User: I have a helical minibinder and its target, an NAD-dependent epimerase/dehydratase family protein from Shewanella.

Target: MNAAIIGSTGLVGQALLKALLASGQYQRIWLVGRRSPEISDSGDTTVTVSQCELNDIGELSPPFHIDHCYSSLGTTLKQAGSQAQFIAVDKTAVLAFVQLCKAKVNLVITALGANPDSRVFYNRIKGETEQALASYCRQHQCKLVLFQPSLLLGARPHSRKLEDLGQTIMPHLRAVMVGKLRQYQPIEADIVAKSMLLHSQLLLNKPISTVSNLDMLALRGS

Starting design: GFSEENKELIRELFKEPGVREVFIRLFMDEDEVKGMDDDEIFEKILDNIEKDEFYYKLFKIYLEELGDEPEKKKVFITYLFGLAQ

Predicted complex (target, then binder):
Amino acid sequence: MNAAIIGSTGLVGQALLKALLASGQYQRIWLVGRRSPEISDSGDTTVTVSQCELNDIGELSPPFHIDHCYSSLGTTLKQAGSQAQFIAVDKTAVLAFVQLCKAKVNLVITALGANPDSRVFYNRIKGETEQALASYCRQHQCKLVLFQPSLLLGARPHSRKLEDLGQTIMPHLRAVMVGKLRQYQPIEADIVAKSMLLHSQLLLNKPISTVSNLDMLALRGS
Amino acid sequence: GFSEENKELIRELFKEPGVREVFIRLFMDEDEVKGMDDDEIFEKILDNIEKDEFYYKLFKIYLEELGDEPEKKKVFITYLFGLAQ
């Protein structure tokens, strides 16, 4: 089987690539993004990297047939610098990549709270992305699995404030966010990646599936 | 909608150090705040929270669980800071 990943240099994307390589499930993995990730051990898997600007995804061709398309692509409003650039990354590029790959199974991270009717821009664009992907997959008879994580935990070595938040404060948030609050708990990037790999291996009965933050949290310790 | 008591609790959160900027970043377009005072900004933020199912539920649950516990308030503010990043 062959996989493609967009966003492999991000927090979840790095964990995802590591999980896919360790699984031995894929003969070939195609990585698309602005930068190449660090790869320490690919085993028997051939990894091919296409570096491009996200606006140029439509100019690429898959180097081989793609069975599973993975998107861990995302940015923040701060990093994007504008609402237009946020849409270009989190919505337009994600949809273009899924359309480019023409995979039978598409595994895409959006966000907890994704809602196309939201008055909150971030949650609205995530929701519109889910709608656009679902419409595409229904029209082309491919499967879509949407992963809706809450706040992600992981190492972020380029930001001292975010590193302190992730390593010092987030375990305390997890300890106090119990009961009704559990669904909002921060989640480890490797747990999200584990959930994406798991769902790529399942027999999907529905054309469109949603995996909540709470569903993914249930994989902790397994 | 929120009760008047709950609106006042959210207003108290808005006054906490750094929360004003986080609330604006999460719930408004930053250009939209030009020419508004803090009462106008707060009312717009509250309206956006009330009309979004995810944030409405998040704030409702937080308010129900907060009680008089300063640690829960600090945890919630810290969580919102993470979302705004």

How does it sit?

Advisor: The binder's Asp47, Asp52 and Tyr55 meet the target's Ser118 to Asn123 stretch. Its fourth helix lies against target Lys180, Leu181 and Tyr184, while the fifth covers a largely hydrophobic patch including Leu151, Ile169, Leu173 and Val176. All structures and binding effects here are computed predictions, not measurements.

User: What happens with F27Y, D29E, D52G and K57R together?

Advisor: Binder Phe27 and Asp52 touch target Val120, and Asp52 hydrogen-bonds to Ser118. Asp29 and Lys57 graze target Gln83 and Tyr184, respectively. The design ranks far worse, with no reliable placement on the target. Losing Asp52's hydrogen bond may matter, but the replacements cannot be separated.

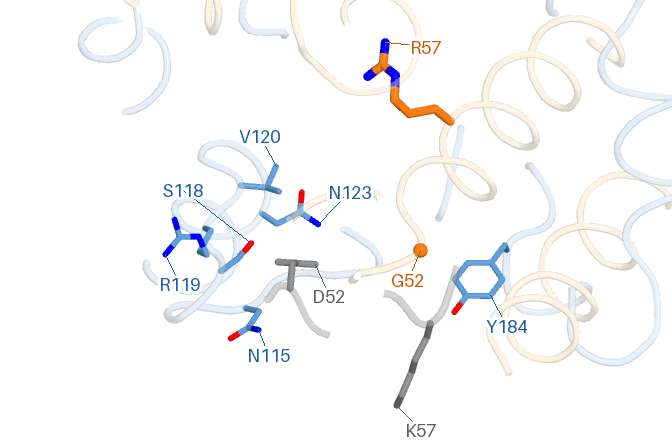
D52G and K57R overlaid on the parent's pose near Ser118, Val120 and Tyr184, with old side chains gray, new ones orange and target residues blue. These views use one predicted model apiece and draw its polar contacts as dashes; only those that persist from model to model count as bonds in the text.

User: And I61D?

Advisor: Ile61, on the fourth helix, rests against target Lys180, Leu181 and Tyr184. The replacement brings a large predicted gain, and this design becomes the parent. Asp61 gives up Leu181, keeps the other contacts and hydrogen-bonds to Tyr184. A carboxylate probably suits a spot beside a tyrosine hydroxyl and a positive lysine better than a hydrocarbon does.

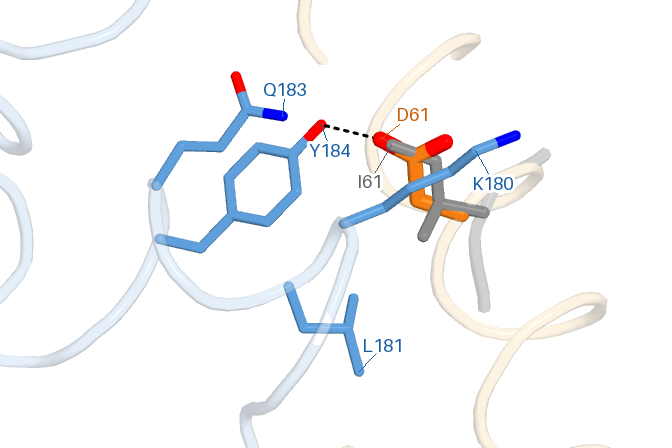
I61D beside target Lys180, Leu181 and Tyr184.

User: What about Y55F with Q85R?

Advisor: Tyr55 contacts target Val120. The terminal Gln85 touches target Leu162 and hydrogen-bonds through its backbone to Thr76. This pair ranks worse than the parent. Phe55 retains Val120, while Arg85 trades the old interactions for packing against Thr76 and a hydrogen bond to Tyr122. Either that trade or the missing hydroxyl at 55 could be responsible.

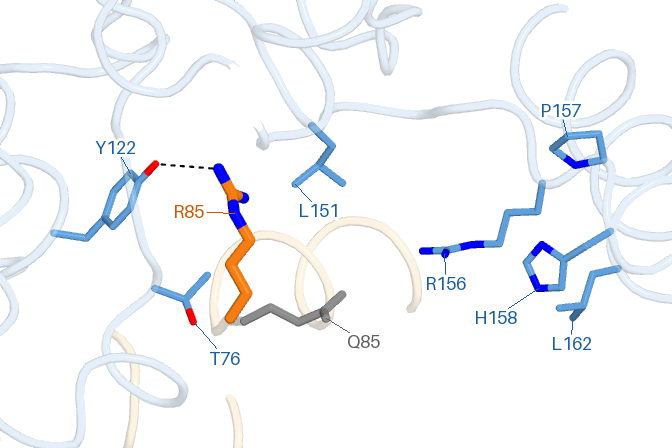
Q85R near target Thr76, Tyr122 and Leu162.

User: Does L9Q change anything?

Advisor: Leu9, in the first helix, has no lasting target contact. The ranking is essentially unchanged, so the parent stays. Gln9 also sits off the interface, which likely explains it.

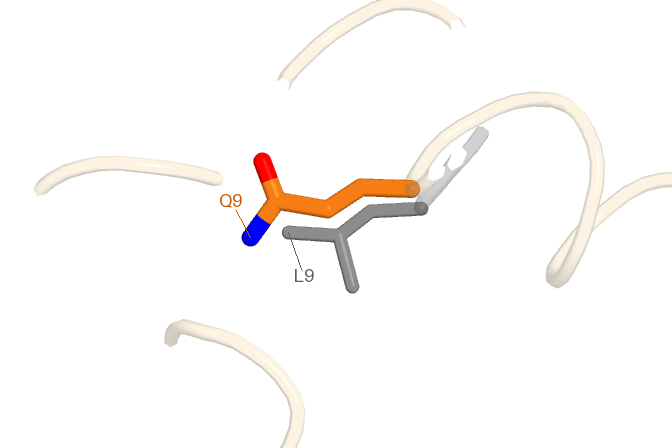
L9Q, with no target residue close enough to draw.

User: How do K57Y and L58I fare?

Advisor: In the fourth helix, Lys57 brushes target Gln183 and Tyr184, and Leu58 leans on Tyr184. Together the replacements give a large predicted loss. Tyr57 still skims Tyr184, Ile58 still contacts it, and binder Tyr62 now reaches Leu181, so the contacts offer little explanation. Beta-branched isoleucine might fit the helix less well.

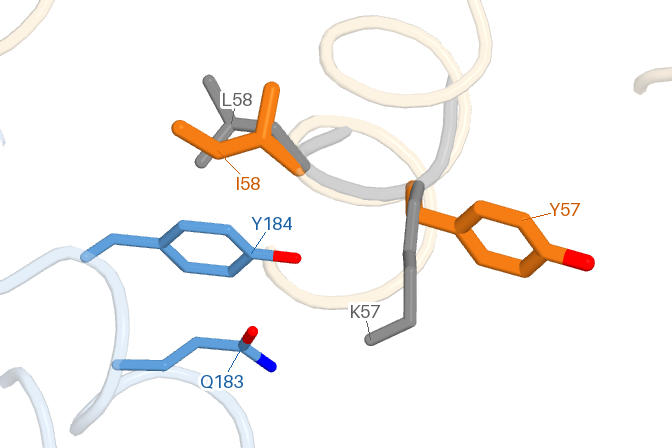
L58I and K57Y beside target Gln183 and Tyr184.

User: And D61V with Y79V?

Advisor: Asp61 holds target Lys180 and Tyr184. Tyr79, on the fifth helix, nestles among target Leu151, Met177 and Tyr184, hydrogen-bonding to Ser150 and the Tyr184 backbone. The design ranks far worse. Val61 touches only Leu181, Val79 just grazes Leu173, and binder Glu65 and Val75 lose contacts too. Valine offers neither hydrogen bonds nor tyrosine's reach, so both sites plausibly suffer.

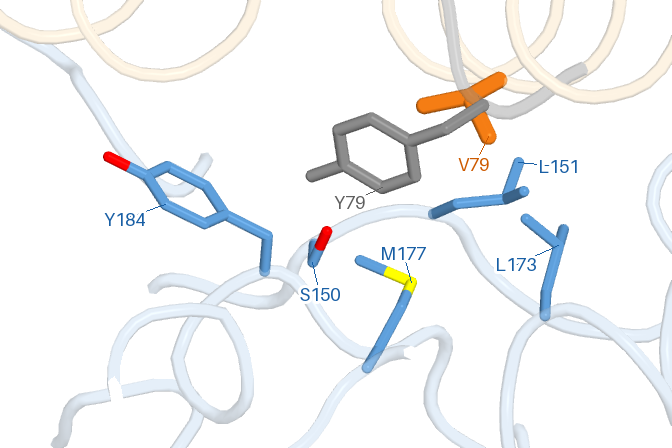
Y79V among target Ser150, Leu151, Leu173, Met177 and Tyr184.

User: What about D52T, D61E, V75R and Y79F?

Advisor: Asp52, Asp61 and Tyr79 make the hydrogen bonds already described, and Val75 lies against target Leu173 and Val176. The predicted loss is large, and no dependable pose emerges. Phenylalanine lacks Tyr79's hydroxyl and arginine brings charge to a hydrophobic patch, though either aspartate replacement could also contribute.

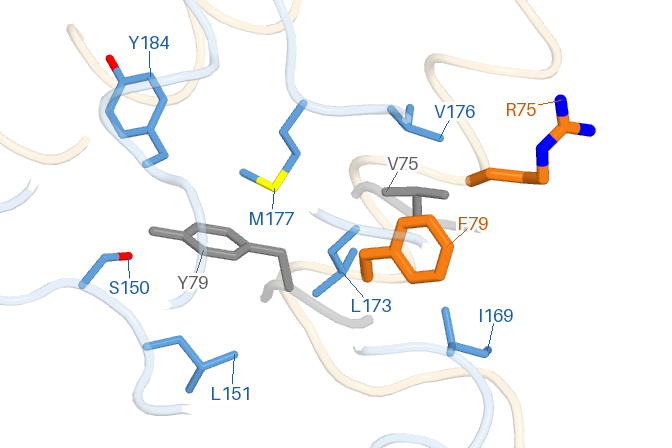
Y79F and V75R overlaid on the parent's pose near target Ser150, Leu173, Val176 and Tyr184.

User: How about F54M and L66A?

Advisor: Both are on the fourth helix: Phe54 touches target Leu112, Gly113 and Tyr184, and Leu66 touches Val176 and Leu181. This design ranks better and takes over as parent. Met54 keeps Leu112 and Gly113, while Ala66 leaves the interface. Binder Lys51 gains a backbone hydrogen bond with target Arg119, and Asp52 bonds to Asn123. Slimmer side chains may let that region settle closer, but neither replacement is isolated.

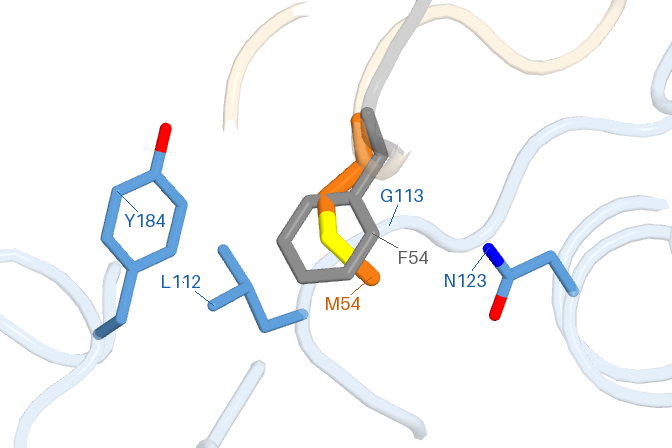
F54M near target Leu112, Gly113 and Tyr184.

User: What does F14Y do?

Advisor: Phe14, in the first helix, makes no steady target contact. The prediction holds about level, and the parent is retained. Tyr14's added hydroxyl finds no partner on the target.

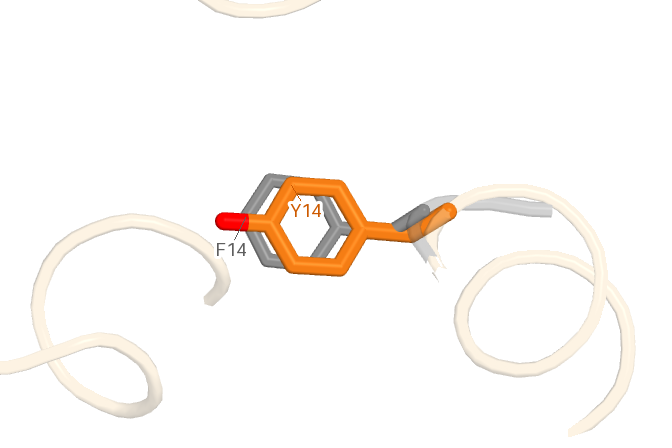
F14Y, with no target residue within drawing range.

User: And E71D?

Advisor: Glu71, on the fifth helix, lightly touches target His172. There is no appreciable change in rank, so the replacement is not kept. The shorter Asp71 loses that contact, suggesting it contributes little in this parent.

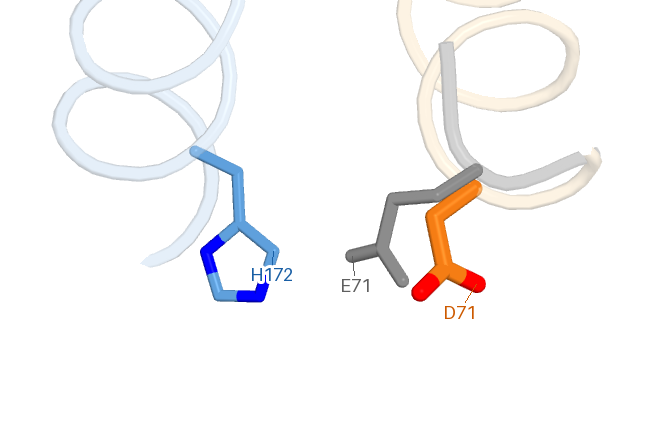
E71D near target His172.

User: What of V75A with A84Q?

Advisor: Val75 meets target Leu173 and Val176, while Ala84 skims Lys78. The design ranks about even with the parent, which stays. Ala75 keeps only Val176, and Gln84 still skims Lys78. Position 75 apparently tolerates a smaller nonpolar side chain, at least in this pairing.

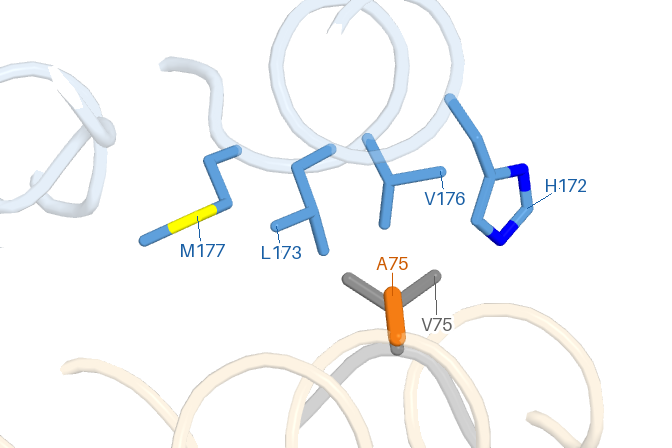
V75A beside target Leu173 and Val176.

User: Suppose we make L26F and K51R?

Advisor: Leu26, on the second helix, grazes target Val120. Lys51 lies against the like-charged Arg119, their backbones hydrogen-bonded. The result is a predicted loss. Phe26 adds packing with target Leu77, Val120 and Tyr122, plus backbone hydrogen bonds, and binder Tyr55 bonds to Asn123. However, Arg51 loses the backbone bond while staying near the positive charge, and the hydrogen bonds from binder Asp29 to Gln83 and Asp52 to Asn123 disappear. Those losses may outweigh the additions.

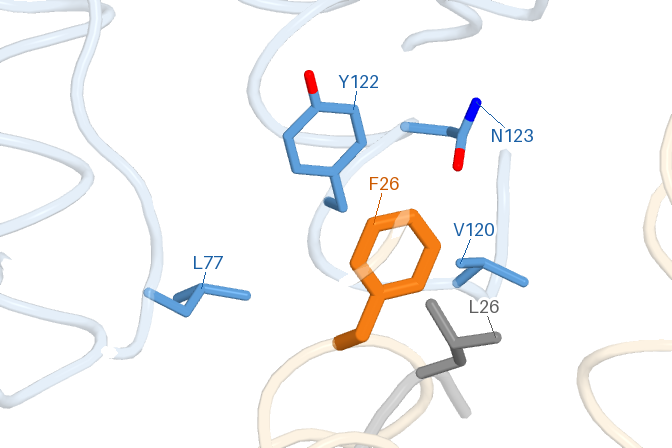
L26F near target Leu77, Val120 and Tyr122.

User: And D61S with L83D?

Advisor: Asp61 engages target Lys180 and Tyr184, and Leu83, on the fifth helix, rests on Leu151. The pair ranks far worse. The binder shifts, leaving Ser61 against Leu181 and Asp83 faintly touching target Thr76, Lys78 and Gln79. Binder Arg25 finds new contacts, but Asp29 and Lys51 lose hydrogen bonds. Removing the carboxylate at 61 and putting one beside a hydrophobic leucine could both unsettle the pose.

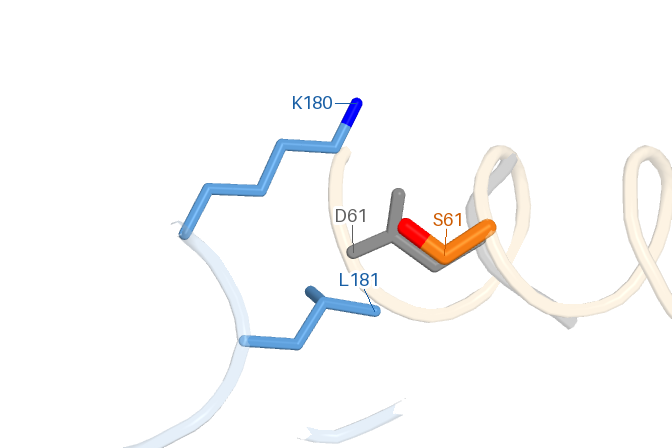
D61S near target Lys180 and Leu181, with the old binder overlaid on the new pose.

User: What about D61Y, E65M, K72Y and L83Y?

Advisor: Asp61 bonds to target Tyr184, Glu65 contacts Lys180 and Leu181, Lys72 touches Val176, and Leu83 touches Leu151. Predicted binding falls. Tyr83 adds hydrogen bonds to Ser150 and the Leu151 backbone, but Tyr61 packs without bonding to Tyr184, Met65 keeps only Leu181, and Tyr72 loses contact. Binder Glu64 also loses its salt bridge to Lys180. Stripping acidic residues from around that lysine is a plausible cost.

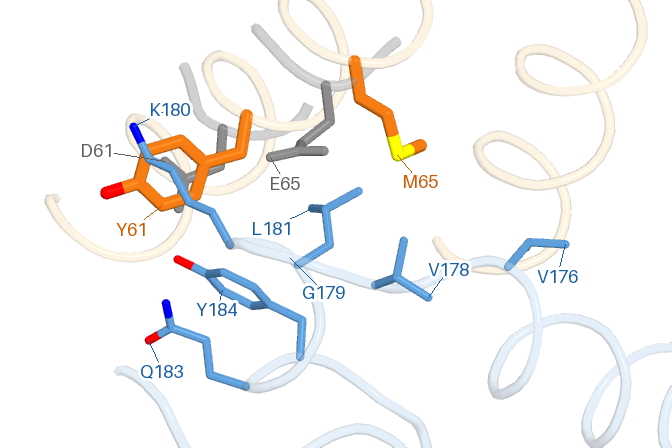
D61Y and E65M around target Lys180, Leu181 and Tyr184.

User: How do M54F, D61I, K73R and G82A compare?

Advisor: Met54 touches target Leu112 and Gly113, Asp61 holds Lys180 and Tyr184, Lys73 has no steady contact, and Gly82 brushes Leu151. This combination ranks worse. Phe54 regains Tyr184 and Ala82 meets Leu151 and Met170, while Arg73 stays clear. Ile61 lacks the Tyr184 hydrogen bond, binder Glu65 loses its contacts, and Lys51 loses its backbone bond. Restoring the starting residues at 54 and 61 likely undoes earlier gains.

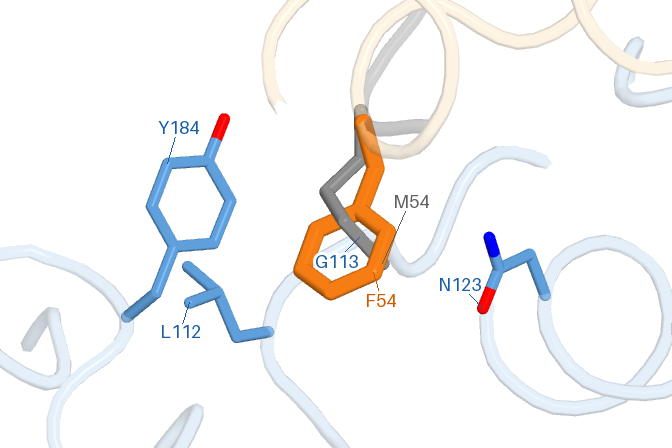
M54F near target Leu112, Gly113 and Tyr184.

User: And N6Q, F14Y, Y56D and F81M?

Advisor: None of the old residues steadily touches the target in this parent. The design earns a predicted gain and becomes the parent. The new residues make no steady contact either, although binder Asp52 now fits against target Ser118 and Asn123, and Glu64 against Lys180. The effect is presumably indirect and cannot be assigned to one replacement; F14Y alone was neutral.

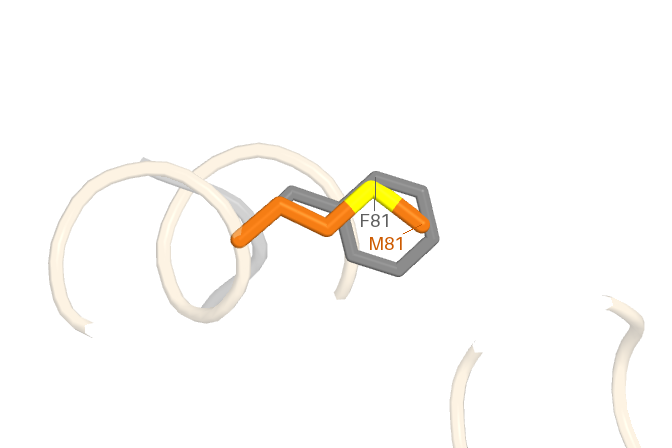
F81M, with no target residue near enough to show.

User: Which design is best overall, and what does this target want?

Advisor: That last design, which ranks far better than the start and has a confidently predicted interface. It carries N6Q, F14Y, F54M, Y56D, I61D, L66A and F81M.

Final design: GFSEEQKELIRELYKEPGVREVFIRLFMDEDEVKGMDDDEIFEKILDNIEKDEMYDKLFKDYLEEAGDEPEKKKVFITYLMGLAQ

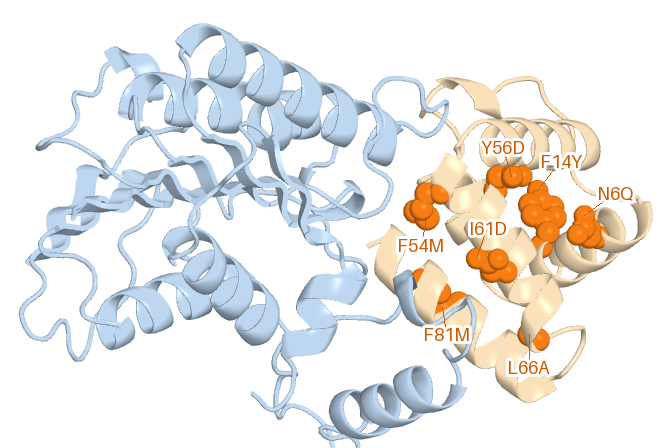
The final complex, with the target pale blue, the binder pale orange and side chains differing from the start as orange spheres.

The predictions most clearly favor aspartate at binder position 61, hydrogen-bonding to target Tyr184, with acidic Glu64 and Glu65 nearby at Lys180. The remaining evidence comes mostly from combined replacements. It favors Tyr79 for both packing and hydrogen bonds, Asp52 facing target Ser118 and Asn123, and Lys51 with its backbone bond to Arg119. Nonpolar Met54, Leu58, Leu83 and a small residue at 75 suit the hydrophobic contacts, and alanine at 66 accompanies a gain.

The predictions disfavor combinations that replace Asp52, Asp61 or Tyr79, or put charge at 75 or 83. Extra packing does not reliably compensate for lost hydrogen bonds.